Edits to a minibinder for a DUF3347 domain-containing protein

The target is a DUF3347 domain-containing protein from Prevotellaceae.

Target sequence: MKKFLFLIAVCCLTTTATKAQDVLNEIVKTSLSITNDTTLSREVRKAAVFKYDAMSYLRSKVLPPNVLLEQKISADSLNACIKMLNEQAYAMNQYVTLYQKRLSEAKKRNKGMVRSLFKQATIDHKLFNDSDTEITLAYFNRSDYPIQFCLDCDWIKTLAFIRSIDWSKI

Starting binder: NEEREAFVEAYFLLFKGESLEEFRKRIELYRASHADERRSLARYMKSKGFTDEEIEEALDEFDDDYEFYIEIMSEVEEIREKQ

The predicted pose of the binder on its target:
Amino acid sequence: MKKFLFLIAVCCLTTTATKAQDVLNEIVKTSLSITNDTTLSREVRKAAVFKYDAMSYLRSKVLPPNVLLEQKISADSLNACIKMLNEQAYAMNQYVTLYQKRLSEAKKRNKGMVRSLFKQATIDHKLFNDSDTEITLAYFNRSDYPIQFCLDCDWIKTLAFIRSIDWSKI
Amino acid sequence: NEEREAFVEAYFLLFKGESLEEFRKRIELYRASHADERRSLARYMKSKGFTDEEIEEALDEFDDDYEFYIEIMSEVEEIREKQ
């Protein structure tokens, strides 16, 4: 986790130079606020920790510090990366929200299957095919965590898959 | 019932891109990991001060979830074999 926090700090410094409101930066800022708010439930705070680390991972893969600090990147390429980051961040936030909603609505006997379905979908739709399983599966293998998704997830494709399921029968 | 059928359909679609051999390996690994994951859950809950009764209830739920998942995956496997 300290490795992720360092990468976030560097990425945040570079993105604070942009003038536009940024979906990813807003999620990171909100998630940090929630994580540190001791008046909120443990479940809500742990979900915010997941969102923070998921966005940190995404940014580290799309705009790693060495590209931003040591190598020139064209304005067009930077804009394309920012657009991708924001689209994935938006989809990730919707995916987590939908997960929490479907889990809360599910009958007790079905909650495990709903959880497993959302969880497995994140590993089936990898974005980078990152071989670092210690990082990408950190939450996936944590049965004691409210969010057990793969960090290397194409959130847009995964959200589309989950939405295609007929939830009226579940 | 409709709930079971809906889960079978969802998981069939989720794993459609895997070969039958890859799908069977997934089920094997899931079965092989059950005891270790069960122990890890119990150990974690004990470290957090949960009572033996609370831990036993959680393990029962974990086992029920496991059995249901295996039932669904077994039905998905049967459908795929007939393809």

All structures and binding effects here come from computer predictions, and none is an experimental result.

Problem: What do p.Leu13Lys and p.Ser40Asp do to the starting binder?

Solution: The pair is predicted to be helpful, and this mutant becomes the current lead. Leu13, in the first helix, only grazes the target's Phe161, whereas the long, polar lysine hydrogen-bonds to the backbone of target Ser164. Position 40, in the second helix, makes no lasting contact either way. The new bond may explain the gain, though neither edit is isolated.

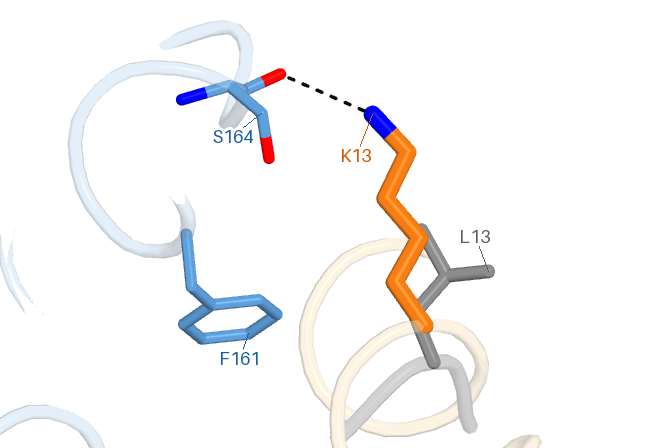
Close-up of p.Leu13Lys with Phe161 and Ser164, showing the old side chain in gray, the new one in orange and target residues in blue. These views use one predicted model apiece and draw its polar contacts as dashes; the description keeps to bonds found in a majority of the models.

Problem: How does the current lead take p.Glu2Leu and p.Leu14Phe?

Solution: They are predicted to be very harmful, and both are dropped. In the first helix, Glu2 lies against the target's Lys169, and Leu14 nestles among its Gln120, Ala121 and Phe161. The mutant cannot be placed reliably on the target. A rigid ring may fit poorly at position 14, but the lost charge at position 2 could also matter.

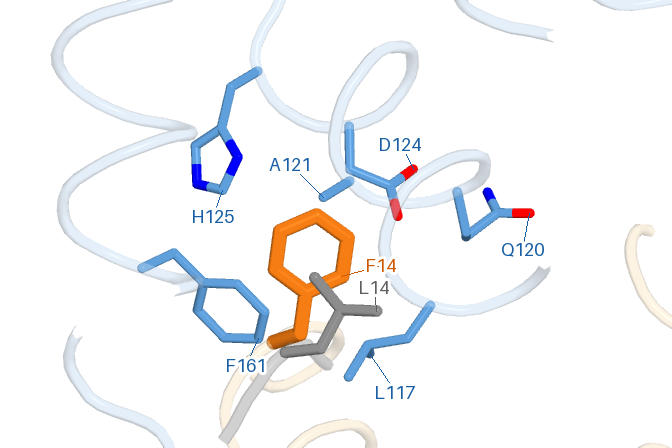
The p.Leu14Phe edit with target Leu117, Gln120, Ala121, Asp124, His125 and Phe161.

Problem: What happens with p.Phe7His and p.Tyr11Met?

Solution: The combination is predicted to be severely harmful and is discarded. Phe7 covers the target's Asn110, Met113, Val114 and Ile170. One helical turn along, Tyr11 rests on target Met113 and Leu117 and hydrogen-bonds to their backbone and to Ser116. No dependable binding arrangement emerges for the mutant, perhaps because histidine is too polar for this greasy patch and methionine lacks tyrosine's hydroxyl.

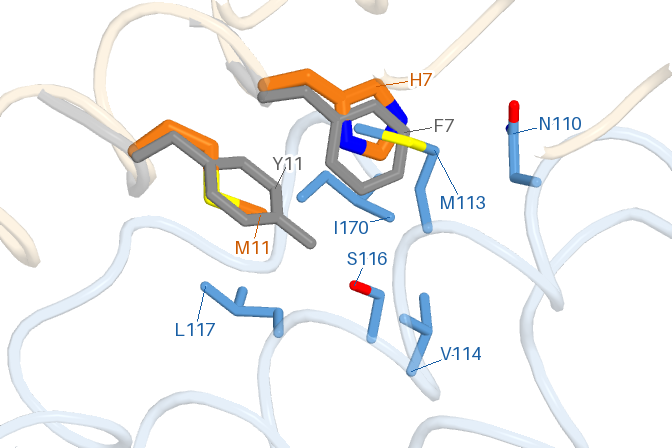
The p.Phe7His and p.Tyr11Met edits, laid onto the earlier pose, with target Asn110, Met113, Val114, Ser116, Leu117 and Ile170.

Problem: What about p.Phe7Trp alone?

Solution: This edit is predicted to be helpful and joins the current lead. Tryptophan keeps phenylalanine's contacts with the target's Asn110, Met113, Val114 and Ile170, and adds a hydrogen bond to Asn110. Its broad ring carries an NH donor, which seems to suit a hydrophobic patch with a polar rim. Nearby, binder Leu14 gains contact with target Leu117, while binder Glu3 slips from target Lys107.

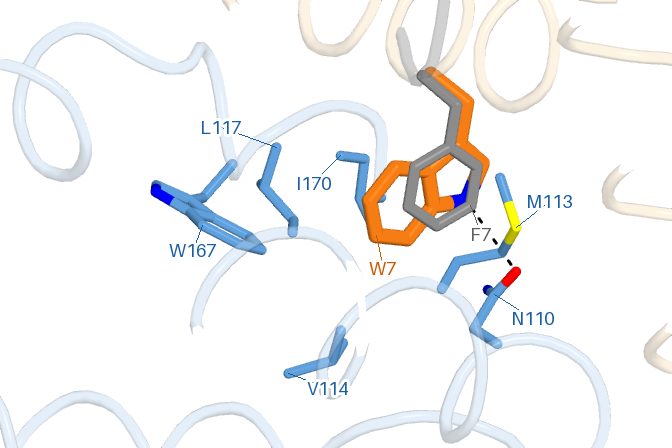
The p.Phe7Trp edit with target Asn110, Met113, Val114, Leu117, Trp167 and Ile170.

Problem: How do p.Glu3Phe and p.Phe68Gln fare together?

Solution: They are predicted to be very harmful, so the current lead stands. The binder docks differently. Glu3's hydrogen bond to the target's Asn110 gives way to a ring lying against Asn110, Met113, Val114 and Trp167. In the third helix, Phe68 sits on target Arg109 and Met113, but glutamine merely brushes Gly112, Met113 and Ser116. Either edit could be responsible.

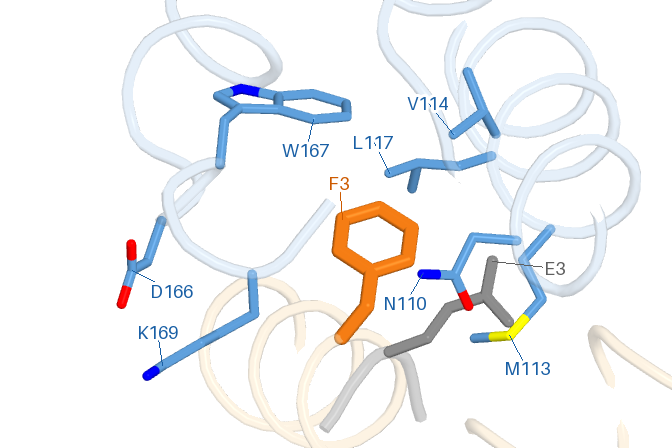
The p.Glu3Phe edit, with the old binder laid onto the new pose, near target Asn110, Met113, Val114, Leu117, Trp167 and Lys169.

Problem: What is the effect of p.Lys13Tyr with p.Glu61Tyr?

Solution: The effect is predicted to be strongly harmful, and neither is kept. In the current lead, Lys13 leans on the target's Phe161, while Glu61, in the third helix, forms a salt bridge with target Lys108. The mutant's placement is uncertain. Neutral tyrosine cannot make that salt bridge, which is one possible cause.

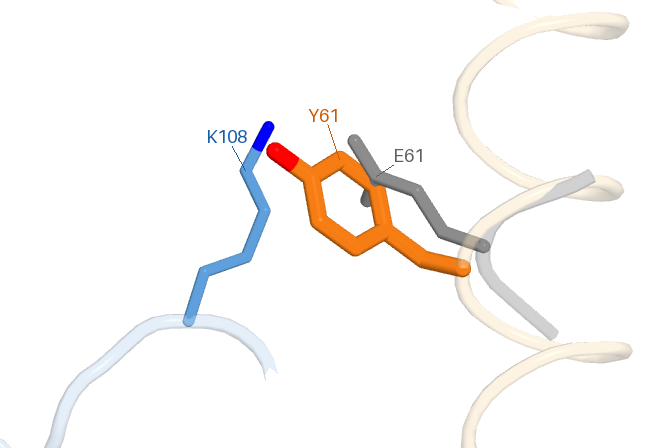
The p.Glu61Tyr edit, laid onto the earlier pose, beside target Lys108.

Problem: What comes of p.Tyr11Phe, p.Lys13Asn and p.Leu14Tyr?

Solution: This trio is predicted to be very harmful and is set aside. The model finds no trustworthy complex. Tyr11 loses the hydroxyl that can bond to the target's backbone, Lys13 is shortened beside target Phe161, and a ring replaces Leu14 among target Leu117, Gln120, Ala121 and Phe161. Both mutants with an aromatic residue at 14 suggest crowding, without proving it.

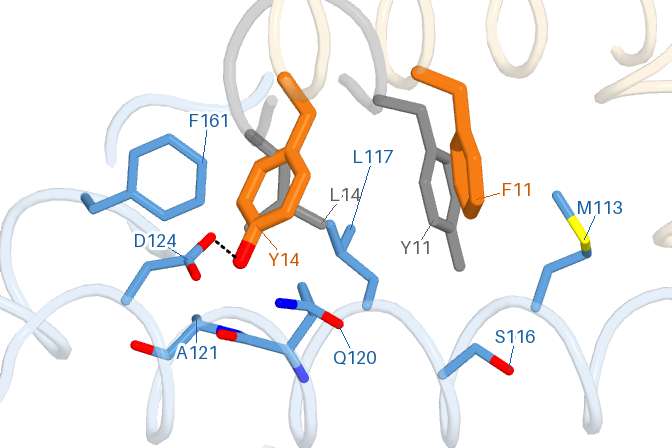
The p.Leu14Tyr and p.Tyr11Phe edits with target Met113, Ser116, Leu117, Gln120, Ala121, Asp124 and Phe161.

Problem: What does p.Phe68Gln do by itself?

Solution: Even alone, it is predicted to be very harmful, so Phe68 stays. Glutamine still reaches the target's Met113 but loses Arg109. Binder Glu61 also stops lying against target Lys108, and binder Glu18 approaches the similarly charged target Asp124. A flat, hydrophobic ring probably covers methionine and the arginine stem better than a polar amide does.

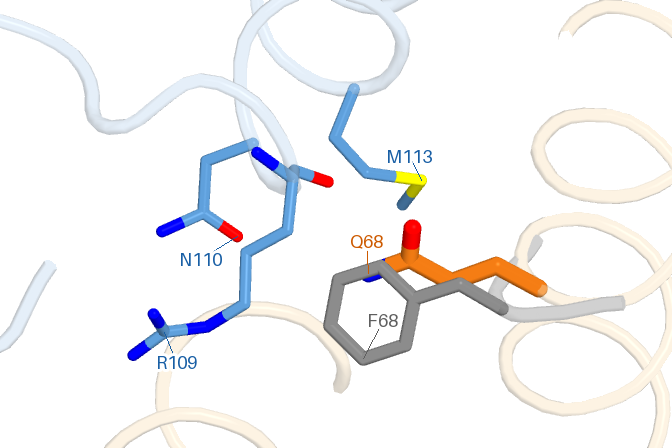
The p.Phe68Gln edit with target Arg109, Asn110 and Met113.

Problem: How does a mutant with p.Ala10Ile, p.Met45Arg and p.Lys48Gln compare?

Solution: These edits are predicted to be helpful, and all three enter the current lead. Ala10, in the first helix, touches the target's Leu117 and Ile165, and the larger isoleucine also reaches Ile170. Positions 45 and 48, in the second helix, have no persistent target contact. Binder Asp65 gains a salt bridge with target Arg115, although Lys13 and Leu14 give up some contacts. Fuller hydrophobic filling is a plausible explanation, but the credit cannot be assigned.

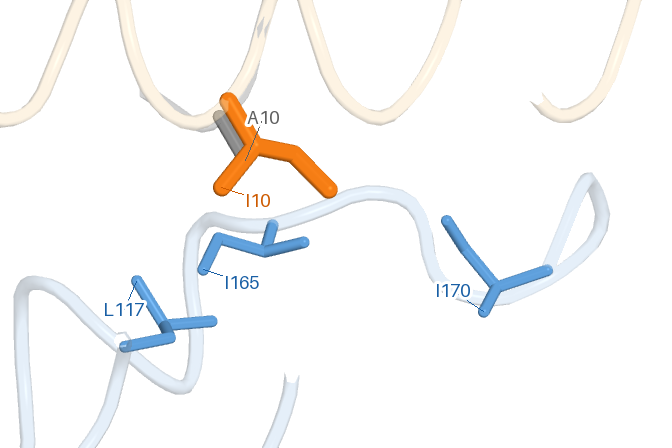
The p.Ala10Ile edit with target Leu117, Ile165 and Ile170.

Problem: What follows from p.Glu3Phe plus p.Tyr11Phe?

Solution: The pair is predicted to be harmful and is not adopted. Glu3 now has a salt bridge with the target's Lys107 and a hydrogen bond to Asn110, and phenylalanine trades these for nonpolar contact with Arg109, Asn110 and Ile170. Phe11 stays against target Met113 and Leu117 and reaches Ser116, but makes no backbone hydrogen bonds. The added contact apparently fails to repay the lost polar bonds.

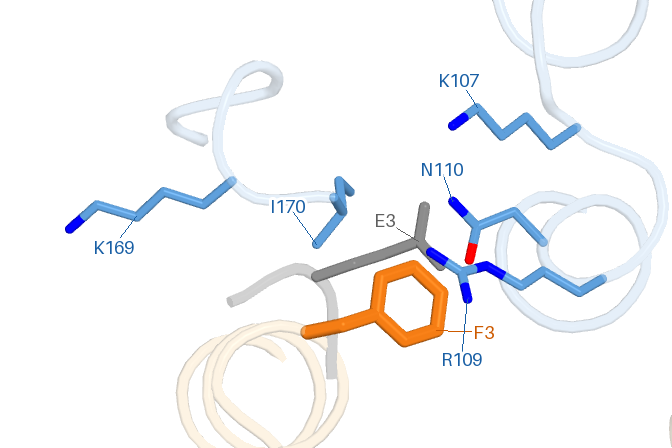
The p.Glu3Phe edit with target Lys107, Arg109, Asn110, Lys169 and Ile170.

Problem: And if p.Glu3Phe is paired with p.Tyr69Phe?

Solution: That mutant is predicted to be very harmful, leaving the current lead unchanged. Phe3 meets the target's Asn110 and Ile170 without glutamate's polar bonds. In the third helix, Phe69 touches target Met113 and Ser116 just as tyrosine does. Binder Tyr11, however, loses its hold on Met113, suggesting that the disturbance spreads along the first helix.

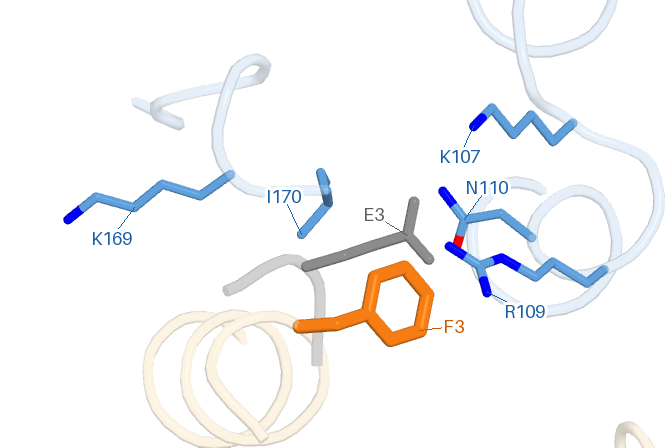
The p.Glu3Phe edit in this mutant, near target Lys107, Arg109, Asn110, Lys169 and Ile170.

Problem: What do p.Glu2Tyr, p.Glu3Phe and p.Leu14Val do together?

Solution: They are predicted to be severely harmful, and none is retained. No convincing docking is found. The mutant removes negative charges beside the target's Lys169 and Lys107, and shortens the side chain that meets target Ala121 and Phe161. Valine also favors helices less than leucine does. Any of these changes might contribute.

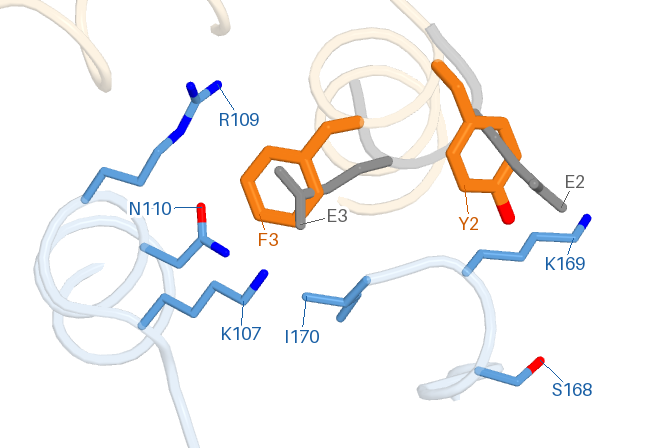
The p.Glu3Phe and p.Glu2Tyr edits with target Lys107, Arg109, Asn110, Ser168, Lys169 and Ile170.

Problem: What does p.Glu3Phe do with no other edit?

Solution: On its own it is predicted to be very harmful, so Glu3 remains. The ring settles against the target's Asn110 and Ile170, but the Lys107 salt bridge and Asn110 hydrogen bond disappear. Binder Trp7 and Leu14 pick up contacts without rescuing it. This positively charged edge of the site appears to prefer an acidic partner.

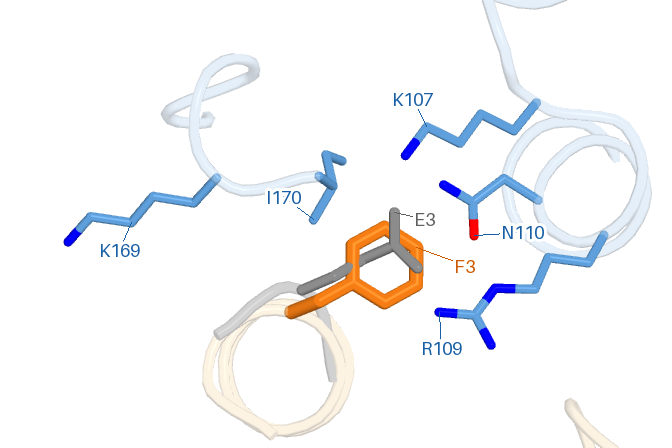
The lone p.Glu3Phe edit with target Lys107, Arg109, Asn110, Lys169 and Ile170.

Problem: Does p.Ile70Val change anything?

Solution: It is predicted to be harmless, with no clear gain, so the current lead keeps Ile70. Neither residue at this third-helix position holds a contact with the target, which fits a small, conservative trim making little difference.

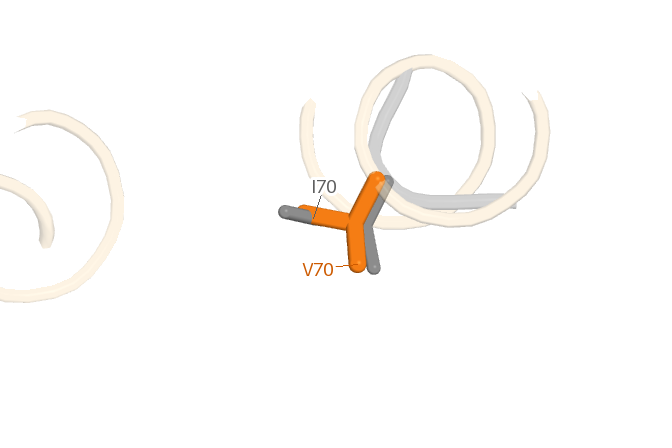
The p.Ile70Val edit, with no target residue close enough to draw.

Problem: What is the result of p.Glu3Gln, p.Arg26Glu and p.Tyr69Phe?

Solution: The set is predicted to be harmful and is left behind. Neutral Gln3 hydrogen-bonds to the target's Arg109 and touches Ile170, but forfeits the bonds to Lys107 and Asn110. In the second helix, Arg26 hydrogen-bonds to target Gln120, whereas Glu26 sits near the negative Asp124, as binder Glu18 now does too. Phe69 preserves tyrosine's contacts. Poorer charge matching is a likely cause.

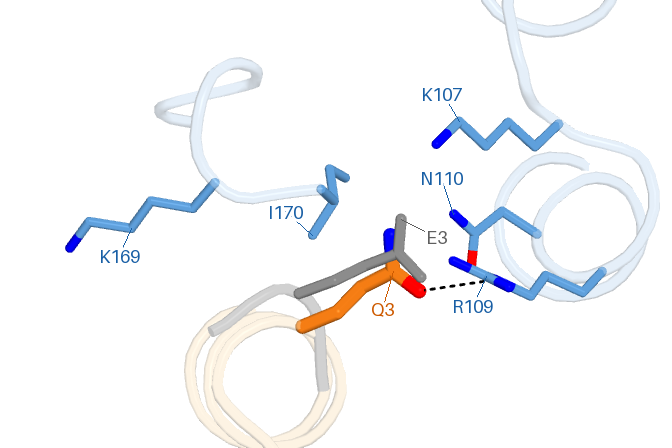
The p.Glu3Gln edit with target Lys107, Arg109, Asn110, Lys169 and Ile170.

Problem: How does p.Asn1Asp combine with p.Glu3Phe?

Solution: Together they are predicted to be very harmful, and both are dropped. Residue 1, at the binder's tip, does not engage the target in either form. Phe3 lies along target Arg109, Asn110 and Ile170, again without glutamate's bonds. A nearby negative charge seems to be no substitute for the salt bridge.

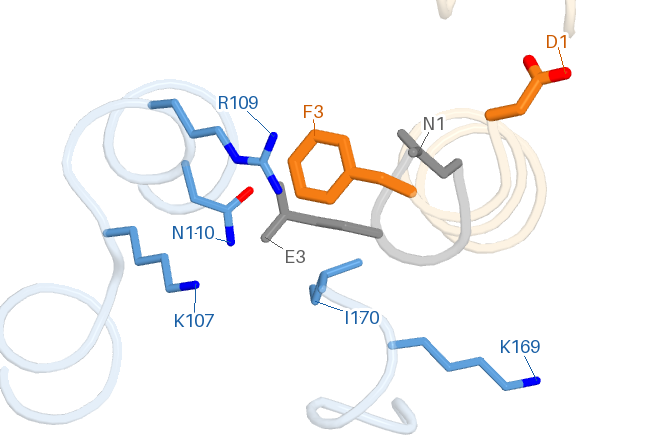
The p.Glu3Phe and p.Asn1Asp edits with target Lys107, Arg109, Asn110, Lys169 and Ile170.

Problem: What about p.Glu3Phe with p.Tyr44Ser?

Solution: This pairing is predicted to be harmful and is not carried forward. Phe3 again swaps polar bonds for contact with the target's Arg109, Asn110 and Ile170. In the second helix, the shorter Ser44 still touches target Asp144 but loses tyrosine's hydrogen bond to Lys46. The contacts do not explain why the setback is milder than with p.Glu3Phe alone.

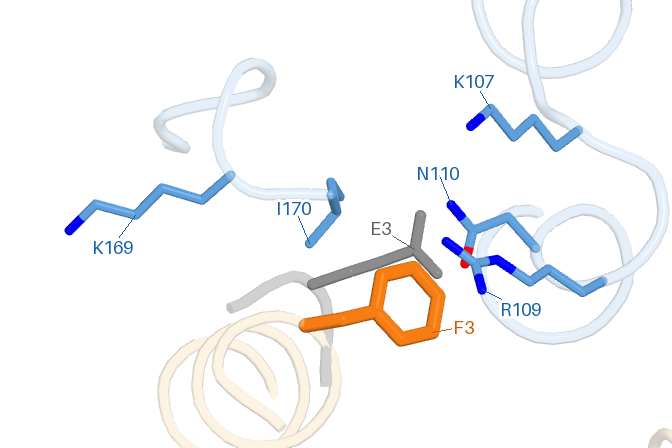
The p.Glu3Phe edit in this pairing, beside target Lys107, Arg109, Asn110, Lys169 and Ile170.

The best design overall carries p.Phe7Trp, p.Ala10Ile, p.Leu13Lys, p.Ser40Asp, p.Met45Arg and p.Lys48Gln. It is predicted to be a large improvement on the start, with a confidently modelled interface.

Final binder: NEEREAWVEIYFKLFKGESLEEFRKRIELYRASHADERRDLARYRKSQGFTDEEIEEALDEFDDDYEFYIEIMSEVEEIREKQ

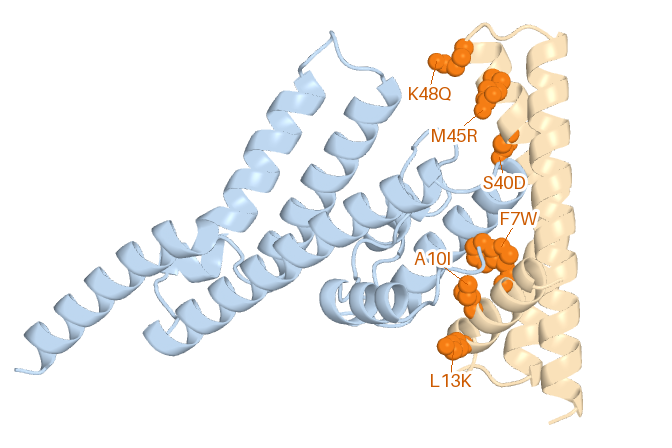
The whole final complex, with the target in pale blue, the binder in pale orange and the changed side chains as orange spheres.

The predictions favor a binder whose first helix covers the target's hydrophobic stretch around Met113, Val114, Leu117, Ile165 and Ile170. Position 7 does best with tryptophan, which can also bond to target Asn110. The favored design has isoleucine at 10, tyrosine at 11 for backbone hydrogen bonds, and leucine at 14 against target Ala121 and Phe161, though these were only varied alongside other edits. From the third helix, Phe68, Tyr69 and Ile72 close around target Met113.

Around that core, the predictions favor matched charges and hydrogen bonds. Binder Glu3, Glu61 and Asp65 pair with target Lys107, Lys108 and Arg115, while binder Arg26 and Tyr44 bond to target Gln120 and Lys46. The clearest things to avoid are phenylalanine at 3 and glutamine at 68. More tentatively, the models disfavor aromatic rings at 14, losing the hydroxyl at 11, and placing acidic side chains near the target's Asp124.